# Design review: a nanobody against a Planctomycetota primase-domain protein

The target is a DNA primase/nucleoside triphosphatase C-terminal domain-containing protein from Planctomycetota, possibly a single domain of it.

Target sequence: MMKVKPFKGFVKSCCLVADNARYPAADLYLTYVNWCINRKVTVYDQFWFLEMLEKQGFTYNARPGKSYFEGITVLPTHRVE

Starting nanobody: QVQLAETGGGLVQPGGARTLSCAASESISTAVLAGWYRQAPGKPRELVAEILQNGYTIYGDSLKGRFTISRDNAANTVNLQMNNLAPEDTALYYCNAIYKRGSFSTSYWGQGTQVTVSS

This is the structural model for those sequences.
Amino acid sequence: MMKVKPFKGFVKSCCLVADNARYPAADLYLTYVNWCINRKVTVYDQFWFLEMLEKQGFTYNARPGKSYFEGITVLPTHRVE
Amino acid sequence: QVQLAETGGGLVQPGGARTLSCAASESISTAVLAGWYRQAPGKPRELVAEILQNGYTIYGDSLKGRFTISRDNAANTVNLQMNNLAPEDTALYYCNAIYKRGSFSTSYWGQGTQVTVSS
Repeated sequence: MMKVKPFKGFVKSCCLVADNARYPAADLYLTYVNWCINRKVTVYDQFWFLEMLEKQGFTYNARPGKSYFEGITVLPTHRVE
Repeated sequence: QVQLAETGGGLVQPGGARTLSCAASESISTAVLAGWYRQAPGKPRELVAEILQNGYTIYGDSLKGRFTISRDNAANTVNLQMNNLAPEDTALYYCNAIYKRGSFSTSYWGQGTQVTVSS
């Protein structure tokens, strides 16, 4: 319950939800981590984060070297450099 | 392709201490995130600790105070100091690191090292 509210805040603030969007999974997690640190909220682990995205309806595609999520991307102004 | 090799596992008595070490085939100083996860039989894999490139550390909820993550750039390792070990710490411990690859990042995992705390 309390873990879900910051996660939804991250999606609302940093992401674009669209059927044709996709984003590399590791980079999406790193963006989430940076957002949590800047907001001084608890950072949750990679497996929880992946599971939470799947519960929100985003599709995880595991591929050697570059796994990604479908249905979501990071807004250009929030991408990790 | 980055290789991660965990060492330091084995049998430990309750109350004991142990250091796990993860050697990386690419400079660990350039990993944007590195850490340790563990998986006990019949349980999901859980976070033990993560360390960011800037030194920021993140610990699993049940592990604060007993475990310390550090990065040794000279030895090219990520280390997990475990103190006051108990049977519930028995698990396969995995090293993880995320490296930047141009416009995207890739996550690498080791094969794990077993830590067994006798009851």

The site centres on target helix residues Ala26, Asp27, Tyr29, Leu30, Val33, Asn34 and Ile37, together with Gln46 and Phe47 on another helix. Around them lie target Pro24, on a strand, and target loop residues Thr42, Val43, Asp45, Gly65, Lys66, Val80 and Glu81. The nanobody meets this surface with its CDR loops and part of its framework.

Numbering is sequential along each chain and follows no antibody scheme. Residues belong to the binder unless marked as the target's. Each candidate is made from the best design so far, called the parent. All structures and binding outcomes here are computed predictions, not assay results.

## 1. Asn96Thr, Ile98Arg and Ser107Lys

In CDR3, Asn96 hydrogen-bonds to target Gln46, Ile98 rests on target Leu30, and Ser107 grazes target Ala26 and Gln46. The predicted effect of these changes on binding is a large reduction, so the starting design remains the parent. The candidate has no reliable placement. Long, positive side chains may crowd this partly nonpolar patch, though losing Asn96 could also matter.

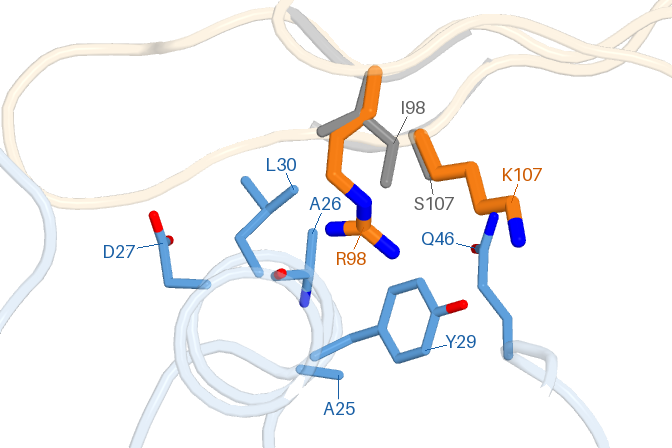
Ile98Arg and Ser107Lys are overlaid on the parent's pose near target Ala26, Leu30 and Gln46, with old side chains gray, new ones orange and target residues blue. Throughout, dashed lines are the polar contacts of just the one model drawn; the text goes by what most predictions agree on, which may be fewer bonds.

## 2. Ile98Phe, Thr106Val and Ser107Asn

Ile98 touches target Leu30, Thr106 hydrogen-bonds to the backbone of target Gly65, and Ser107 only brushes the site. With these changes, the parent is predicted to be outperformed, and all three carry forward.

Phe98 lies against target Ala26, Tyr29, Leu30 and Gln46. Asn107 and framework Tyr37 gain hydrogen bonds to that glutamine, and Leu52 reaches target Ile37, while Val106 gives up the threonine's hydrogen bond. The ring probably fills the space between the helices while the longer amide reaches a polar partner, but this candidate cannot separate their contributions.

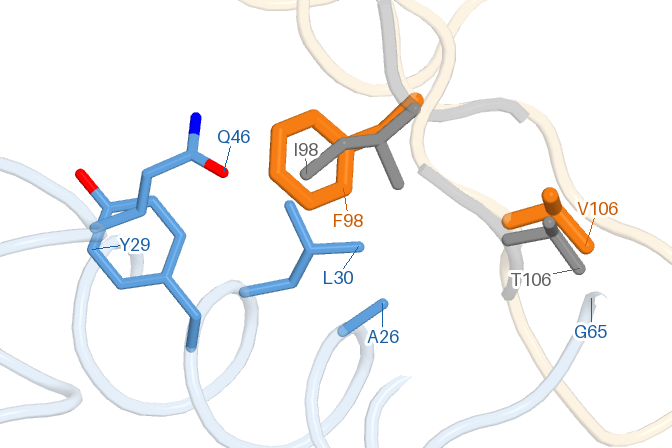
Ile98Phe and Thr106Val appear with target Ala26, Tyr29, Leu30, Gln46 and Gly65.

## 3. Ser105Gly

Ser105 in CDR3 hydrogen-bonds to target Asp27 through its backbone and side chain. In the glycine candidate, modelled binding is much weaker than in the parent, which stays. No dependable pose emerges. Glycine removes a hydroxyl well suited to the carboxylate and may also loosen the loop.

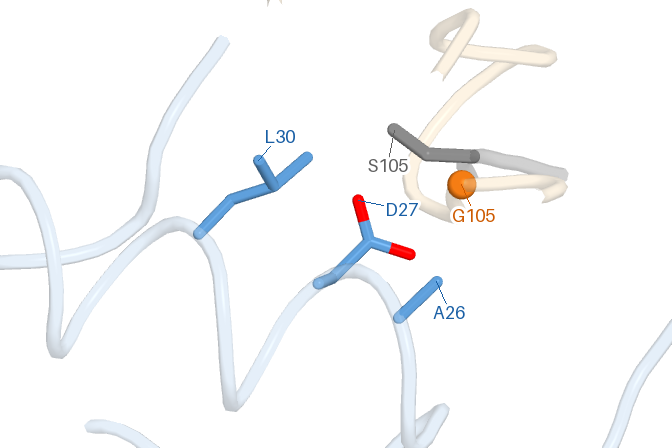
Ser105Gly is overlaid on the parent's pose beside target Ala26, Asp27 and Leu30.

## 4. Ile28Val and Lys100Arg

Ile28 in CDR1 has no lasting target contact. Lys100 in CDR3 forms a salt bridge with target Asp27, hydrogen-bonds to the backbone of target Val80 and touches target Glu81. The computed effect on binding is an improvement, and this candidate becomes the parent.

Arg100 keeps the same partners, and Val28 stays off the interface, so the contacts do not explain the gain. Arginine's broad charged group may span those partners more comfortably, but neither change is tested alone.

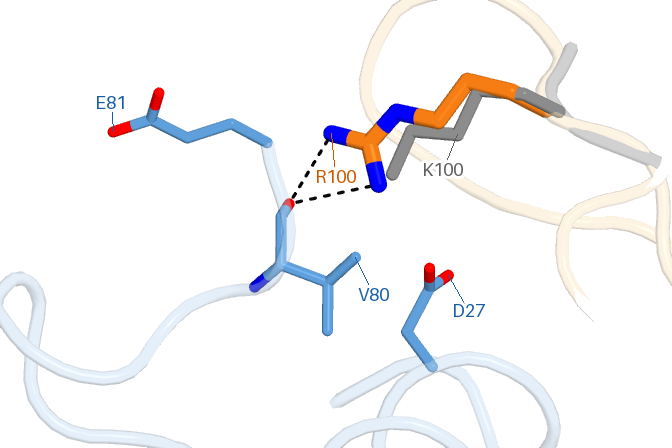
Lys100Arg appears with target Asp27, Val80 and Glu81.

## 5. Leu33Phe, Phe98Met and Arg100Gln

Leu33 in CDR1 and Phe98 both meet target Leu30, while Arg100 pairs with target Asp27. Against this candidate, the parent is expected to be by far the better binder and is kept. The complex is too uncertain to assign contacts. Added bulk at 33, the missing ring at 98 and the lost charge at 100 are all plausible causes.

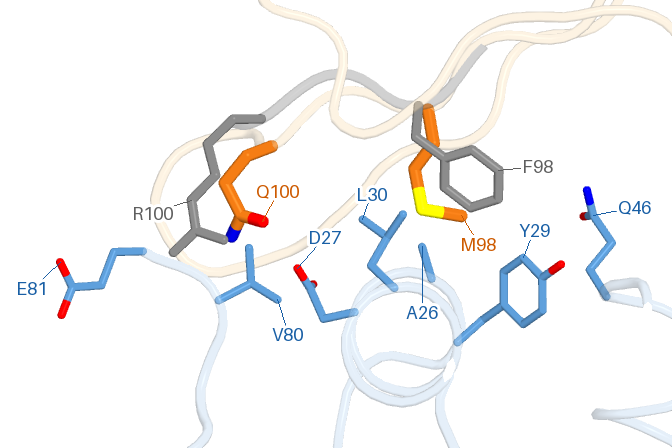
Phe98Met and Arg100Gln are overlaid on the parent's pose near target Asp27, Leu30, Gln46 and Glu81.

## 6. Leu33Val and Arg100Val

Leu33 rests on target Leu30, and Arg100 spans target Asp27, Val80 and Glu81. With valine at both positions, predicted binding is much weaker than in the parent, and neither change is kept.

The nanobody shifts. Val33 meets target Tyr29 instead, Val100 touches target Asp27 without a salt bridge, and Tyr37 loses contacts with target Asp45 and Gln46. Short, uncharged valines probably cannot hold the original arrangement.

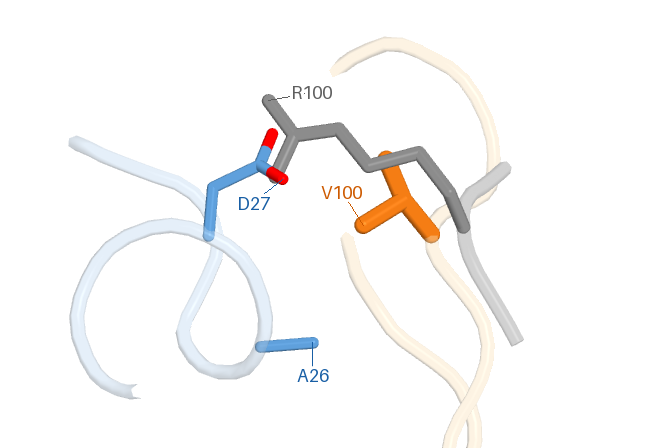
Arg100Val appears near target Ala26 and Asp27, with the parent overlaid on the new pose.

## 7. Asn107Ser

Asn107 hydrogen-bonds to target Gln46, and this change restores the starting residue. Its predicted effect on binding is a large reduction, so asparagine stays. Serine only grazes the glutamine, apparently too short to make the bond. As a lone change, this shows that Asn107 matters in its own right in the modelled parent.

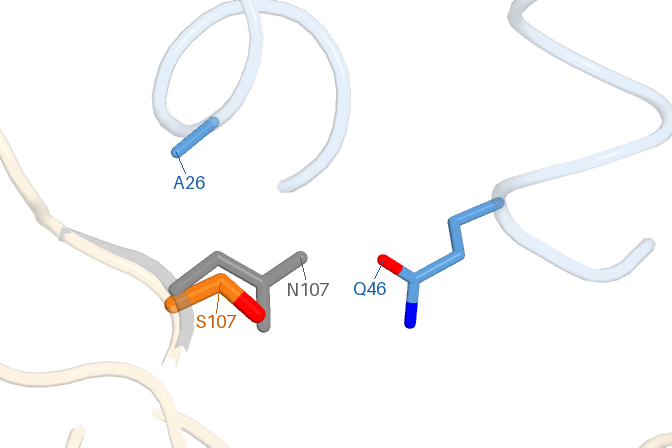
Asn107Ser appears with target Ala26 and Gln46.

## 8. Val32Ala, Tyr56Phe and Phe104Tyr

Val32 in CDR1 touches target Leu30, Tyr56 in CDR2 touches target Ile37, and Phe104 in CDR3 lies against target Pro24 and Lys66. With these changes, the parent is predicted to be roughly matched, and it stays. The new residues keep the same partners, suggesting that the rings at 56 and 104 matter more than a hydroxyl on either.

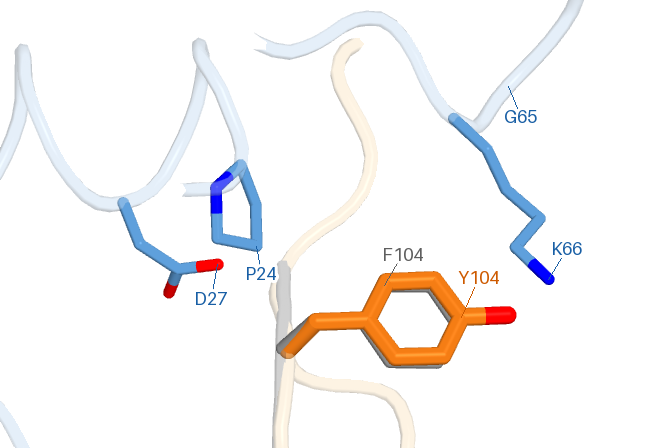
Phe104Tyr appears with target Pro24, Asp27, Gly65 and Lys66.

## 9. Phe98Leu and Val106Thr

Phe98 contacts both target helices, whereas Val106 skims target Gly65. In this candidate, computed binding is weaker than in the parent, which is retained.

The pose moves, leaving Leu98 against only target Ala26. Leu33 slides from target Leu30 to target Tyr29 and Gln46, and Tyr37 trades a hydrogen bond to target Gln46 for one to target Asp45. Thr106 does not recover its original hydrogen bond. Poorer filling at 98 seems the likelier cause.

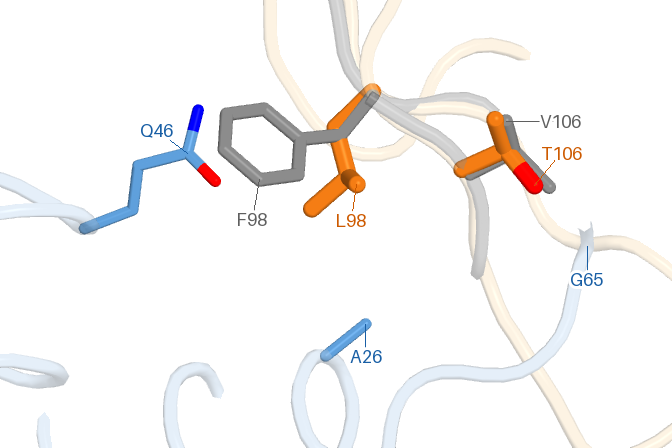
Phe98Leu and Val106Thr appear near target Ala26, Gln46 and Gly65, with the parent overlaid on the new pose.

## 10. Phe98Trp, Ser105Arg and Val106Ile

Phe98 occupies the centre of the site, Ser105 bonds to target Asp27, and Val106 brushes target Gly65. The modelled effect on binding is a large reduction, and the changes are dropped. No convincing arrangement is found. Every replacement is larger, so crowding is plausible, and arginine removes the serine hydroxyl just as glycine does.

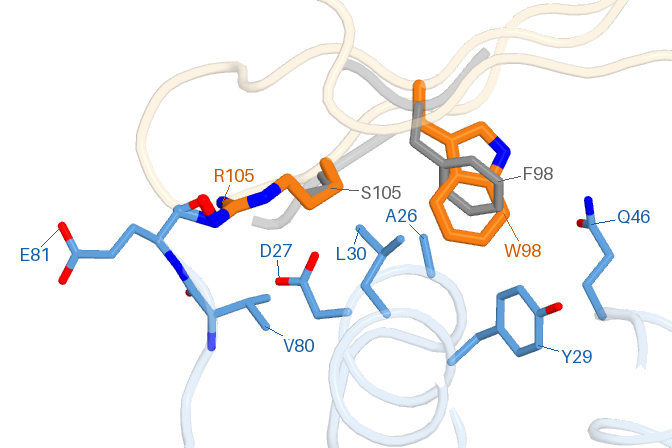
Phe98Trp and Ser105Arg appear with target Asp27, Tyr29, Leu30 and Gln46.

## 11. Leu52Asp

Leu52 in CDR2 sits against target Ile37. If aspartate replaces it, the parent is expected to be much the better binder, so leucine stays. The candidate cannot be placed with confidence. A carboxylate is costly to strip of water, and a nonpolar isoleucine probably offers nothing in return.

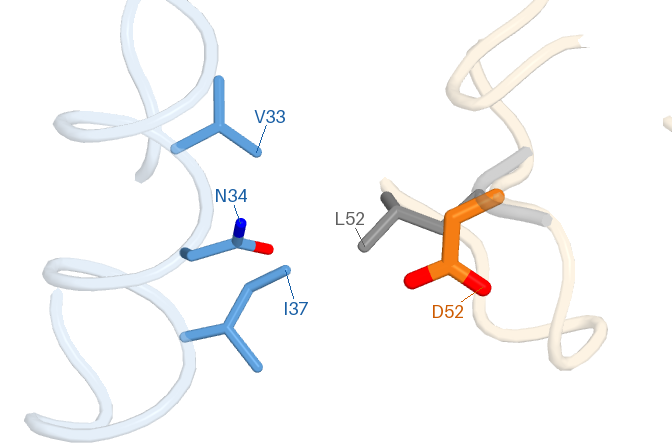
Leu52Asp is overlaid on the parent's pose beside target Val33, Asn34 and Ile37.

## 12. Val32Ile, Leu33Phe and Phe98Val

Val32, Leu33 and Phe98 cluster around target Leu30. In this candidate, predicted binding is far weaker than in the parent, which stands. The bound position is unresolved. All the replacements are hydrophobic, which suggests that this patch needs a particular shape as well as nonpolar surface.

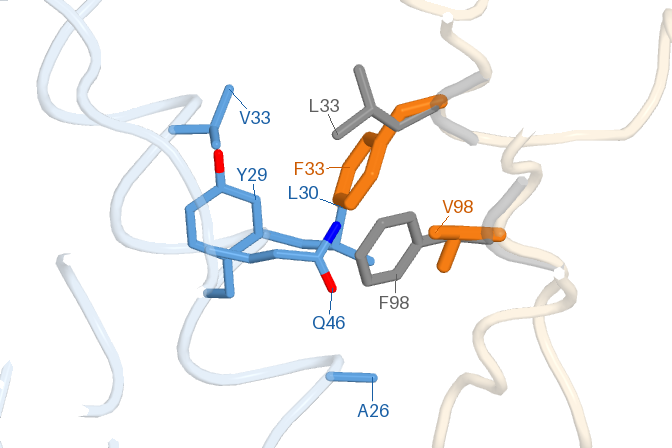
Leu33Phe and Phe98Val are overlaid on the parent's pose near target Tyr29, Leu30, Val33 and Gln46.

## 13. Thr30Arg, Ala34Ser and Phe98Ile

Thr30 and Ala34 in CDR1 make no consistent target contact, while Phe98 meets target Ala26, Tyr29, Leu30 and Gln46. The computed effect on binding is a reduction, and the parent is kept.

Ile98 reaches only target Leu30, and Arg30 and Ser34 find no partner. Glu50 gains a hydrogen bond to target Tyr29, but Tyr37 loses contacts with target Gln46 and Leu52 leaves target Ile37. Removing the ring is the most likely cause.

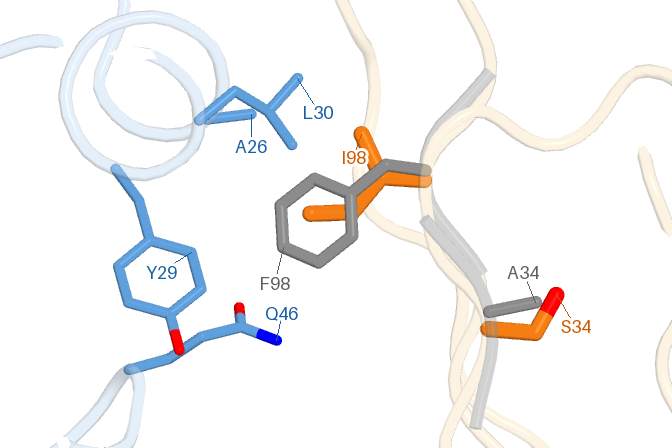
Phe98Ile and Ala34Ser appear with target Ala26, Tyr29, Leu30 and Gln46.

## 14. Leu33Ile and Asn96Glu

Leu33 contacts target Leu30, and Asn96 hydrogen-bonds to target Gln46. Against this pair of changes, the parent is predicted to bind far better and remains in place. There is no trustworthy pose. Isoleucine branches nearer the backbone, and glutamate adds length and charge; either could disturb a close fit.

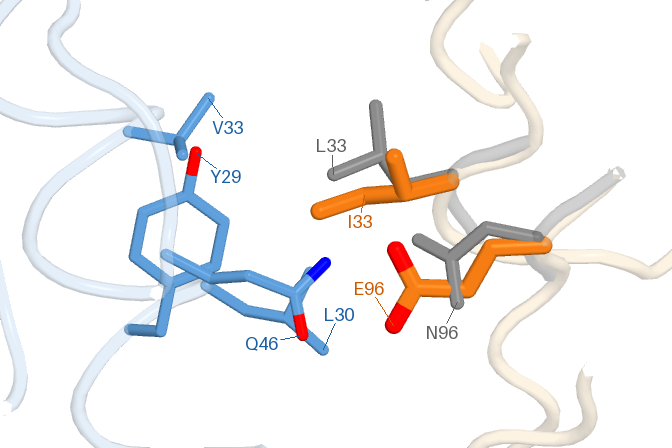
Leu33Ile and Asn96Glu are overlaid on the parent's pose near target Tyr29, Leu30, Val33 and Gln46.

## 15. Leu33Phe

Leu33, which lies against target Leu30, now changes alone. With phenylalanine, modelled binding is much weaker than in the parent, so leucine is retained. No clear binding mode results, probably because the rigid ring is too large for the space. This change could by itself account for the outcomes of candidates 5 and 12, which therefore say little about their other changes.

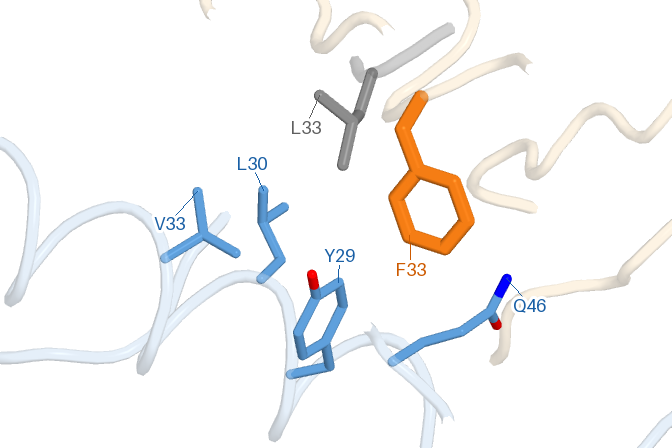
Leu33Phe appears with target Tyr29, Leu30, Val33 and Gln46.

## 16. Val32Lys

Val32 rests on target Leu30. The predicted effect of lysine on binding is an improvement, and this candidate becomes the parent.

Lys32 keeps that contact and adds a hydrogen bond to the backbone of target Glu81. Leu33 also gains contact with target Tyr29, and framework Leu47 with target Asp45. Lysine's hydrocarbon stem appears to stand in for valine while its amine reaches the target's acidic chain end.

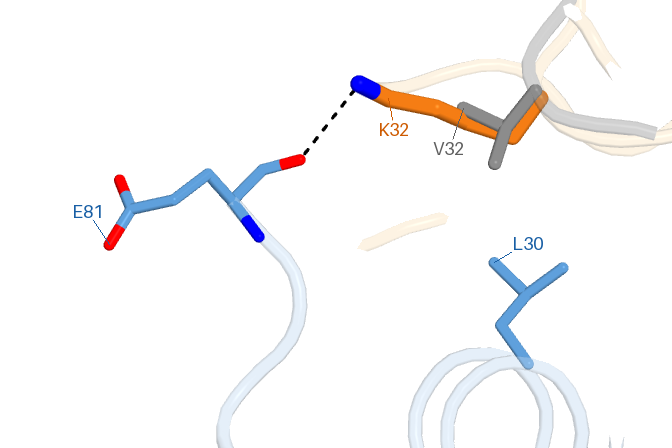
Val32Lys appears with target Leu30 and Glu81.

## 17. Thr30Ser, Ala34Ser and Arg101Ser

Thr30 and Ala34 in CDR1 and Arg101 in CDR3 have no stable target partners. With serine at each, the parent is expected to be about matched, and it stays. The serines also remain off the interface, which probably explains the tolerance. Elsewhere, Glu50 gains a hydrogen bond to target Tyr29 while Tyr37 loses one to the backbone of target Gln46.

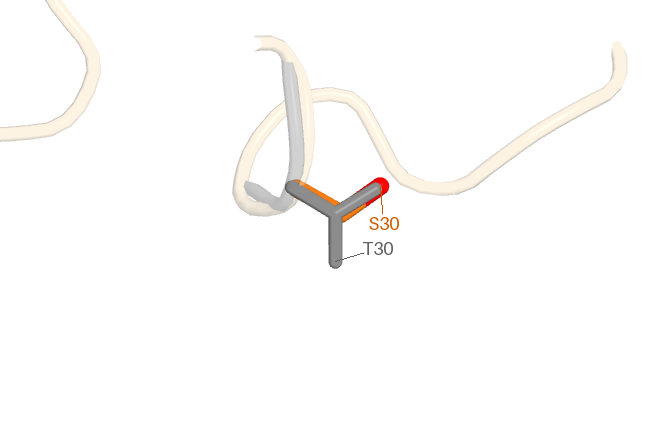
Thr30Ser is shown with no target residue close enough to draw.

## 18. Phe98Ile and Phe104Pro

Phe98 bridges the target helices, and Phe104 covers target Pro24 and Lys66. In this candidate, computed binding is weaker than in the parent, and neither change carries forward.

Ile98 retains only target Ala26 and Leu30, and Pro104 only target Pro24. Leu33 loses target Tyr29, and Tyr37 again loses contacts with target Gln46. The recurring pattern suggests that Phe98 helps seat its neighbours, although proline may contribute here.

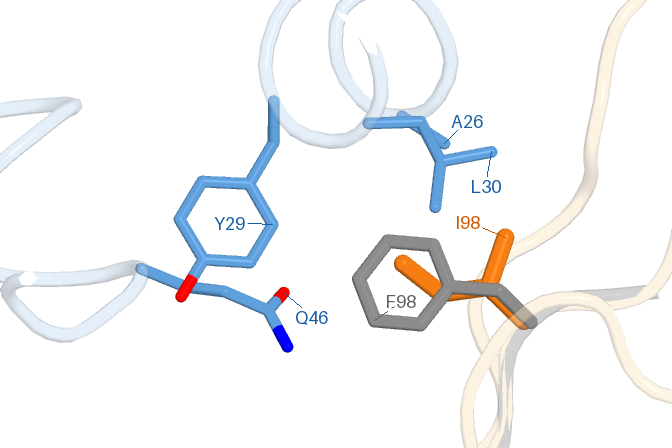
Phe98Ile appears with target Ala26, Tyr29, Leu30 and Gln46.

## 19. Thr57Glu

Thr57 in CDR2 makes no persistent target contact. The predicted effect of glutamate on binding is about neutral, so the parent stays. Glu57 likewise has no target partner, and its charge presumably remains in water.

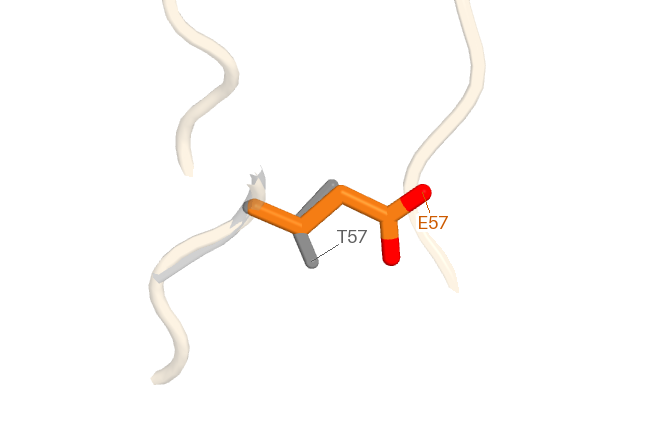
Thr57Glu is shown with no target residue near enough to include.

## The best design

Final sequence: QVQLAETGGGLVQPGGARTLSCAASESVSTAKLAGWYRQAPGKPRELVAEILQNGYTIYGDSLKGRFTISRDNAANTVNLQMNNLAPEDTALYYCNAFYRRGSFSVNYWGQGTQVTVSS

Candidate 16 is the best overall, carrying Ile28Val, Val32Lys, Ile98Phe, Lys100Arg, Thr106Val and Ser107Asn. It is predicted to bind far better than the starting nanobody, and its interface is modelled with confidence.

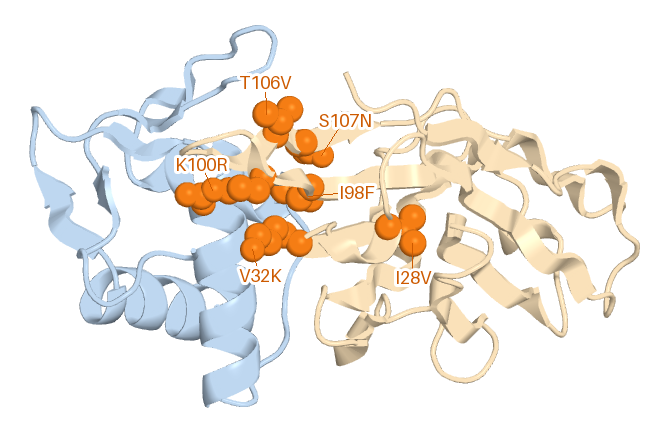
The final complex shows the target in pale blue and the binder in pale orange, with side chains that differ from the start as orange spheres.

## What this target wants from a binder

The predictions favor a closely fitted nonpolar core, with Leu33 and Phe98 against target Tyr29 and Leu30. Every candidate replacing Phe98 fares worse, although none changes it alone. Leu52 extends the nonpolar surface to target Ile37, and framework Tyr37, Arg45 and Trp109, never varied, cover target Phe47.

Around the core, they favor polar groups with enough reach: Asn107 alongside Asn96 and Tyr37 for target Gln46, Ser105 for target Asp27, and Lys32 for the backbone of target Glu81. A long, positive residue also seems preferred at 100, though in the final model Arg100 retains only its contact with target Glu81.

Either phenylalanine or tyrosine appears acceptable at 56 and 104, and positions 30, 34, 57 and 101 tolerate some variation. The predictions argue most clearly against an aromatic ring at 33, an acid at 52, glycine at 105 and a return to serine at 107.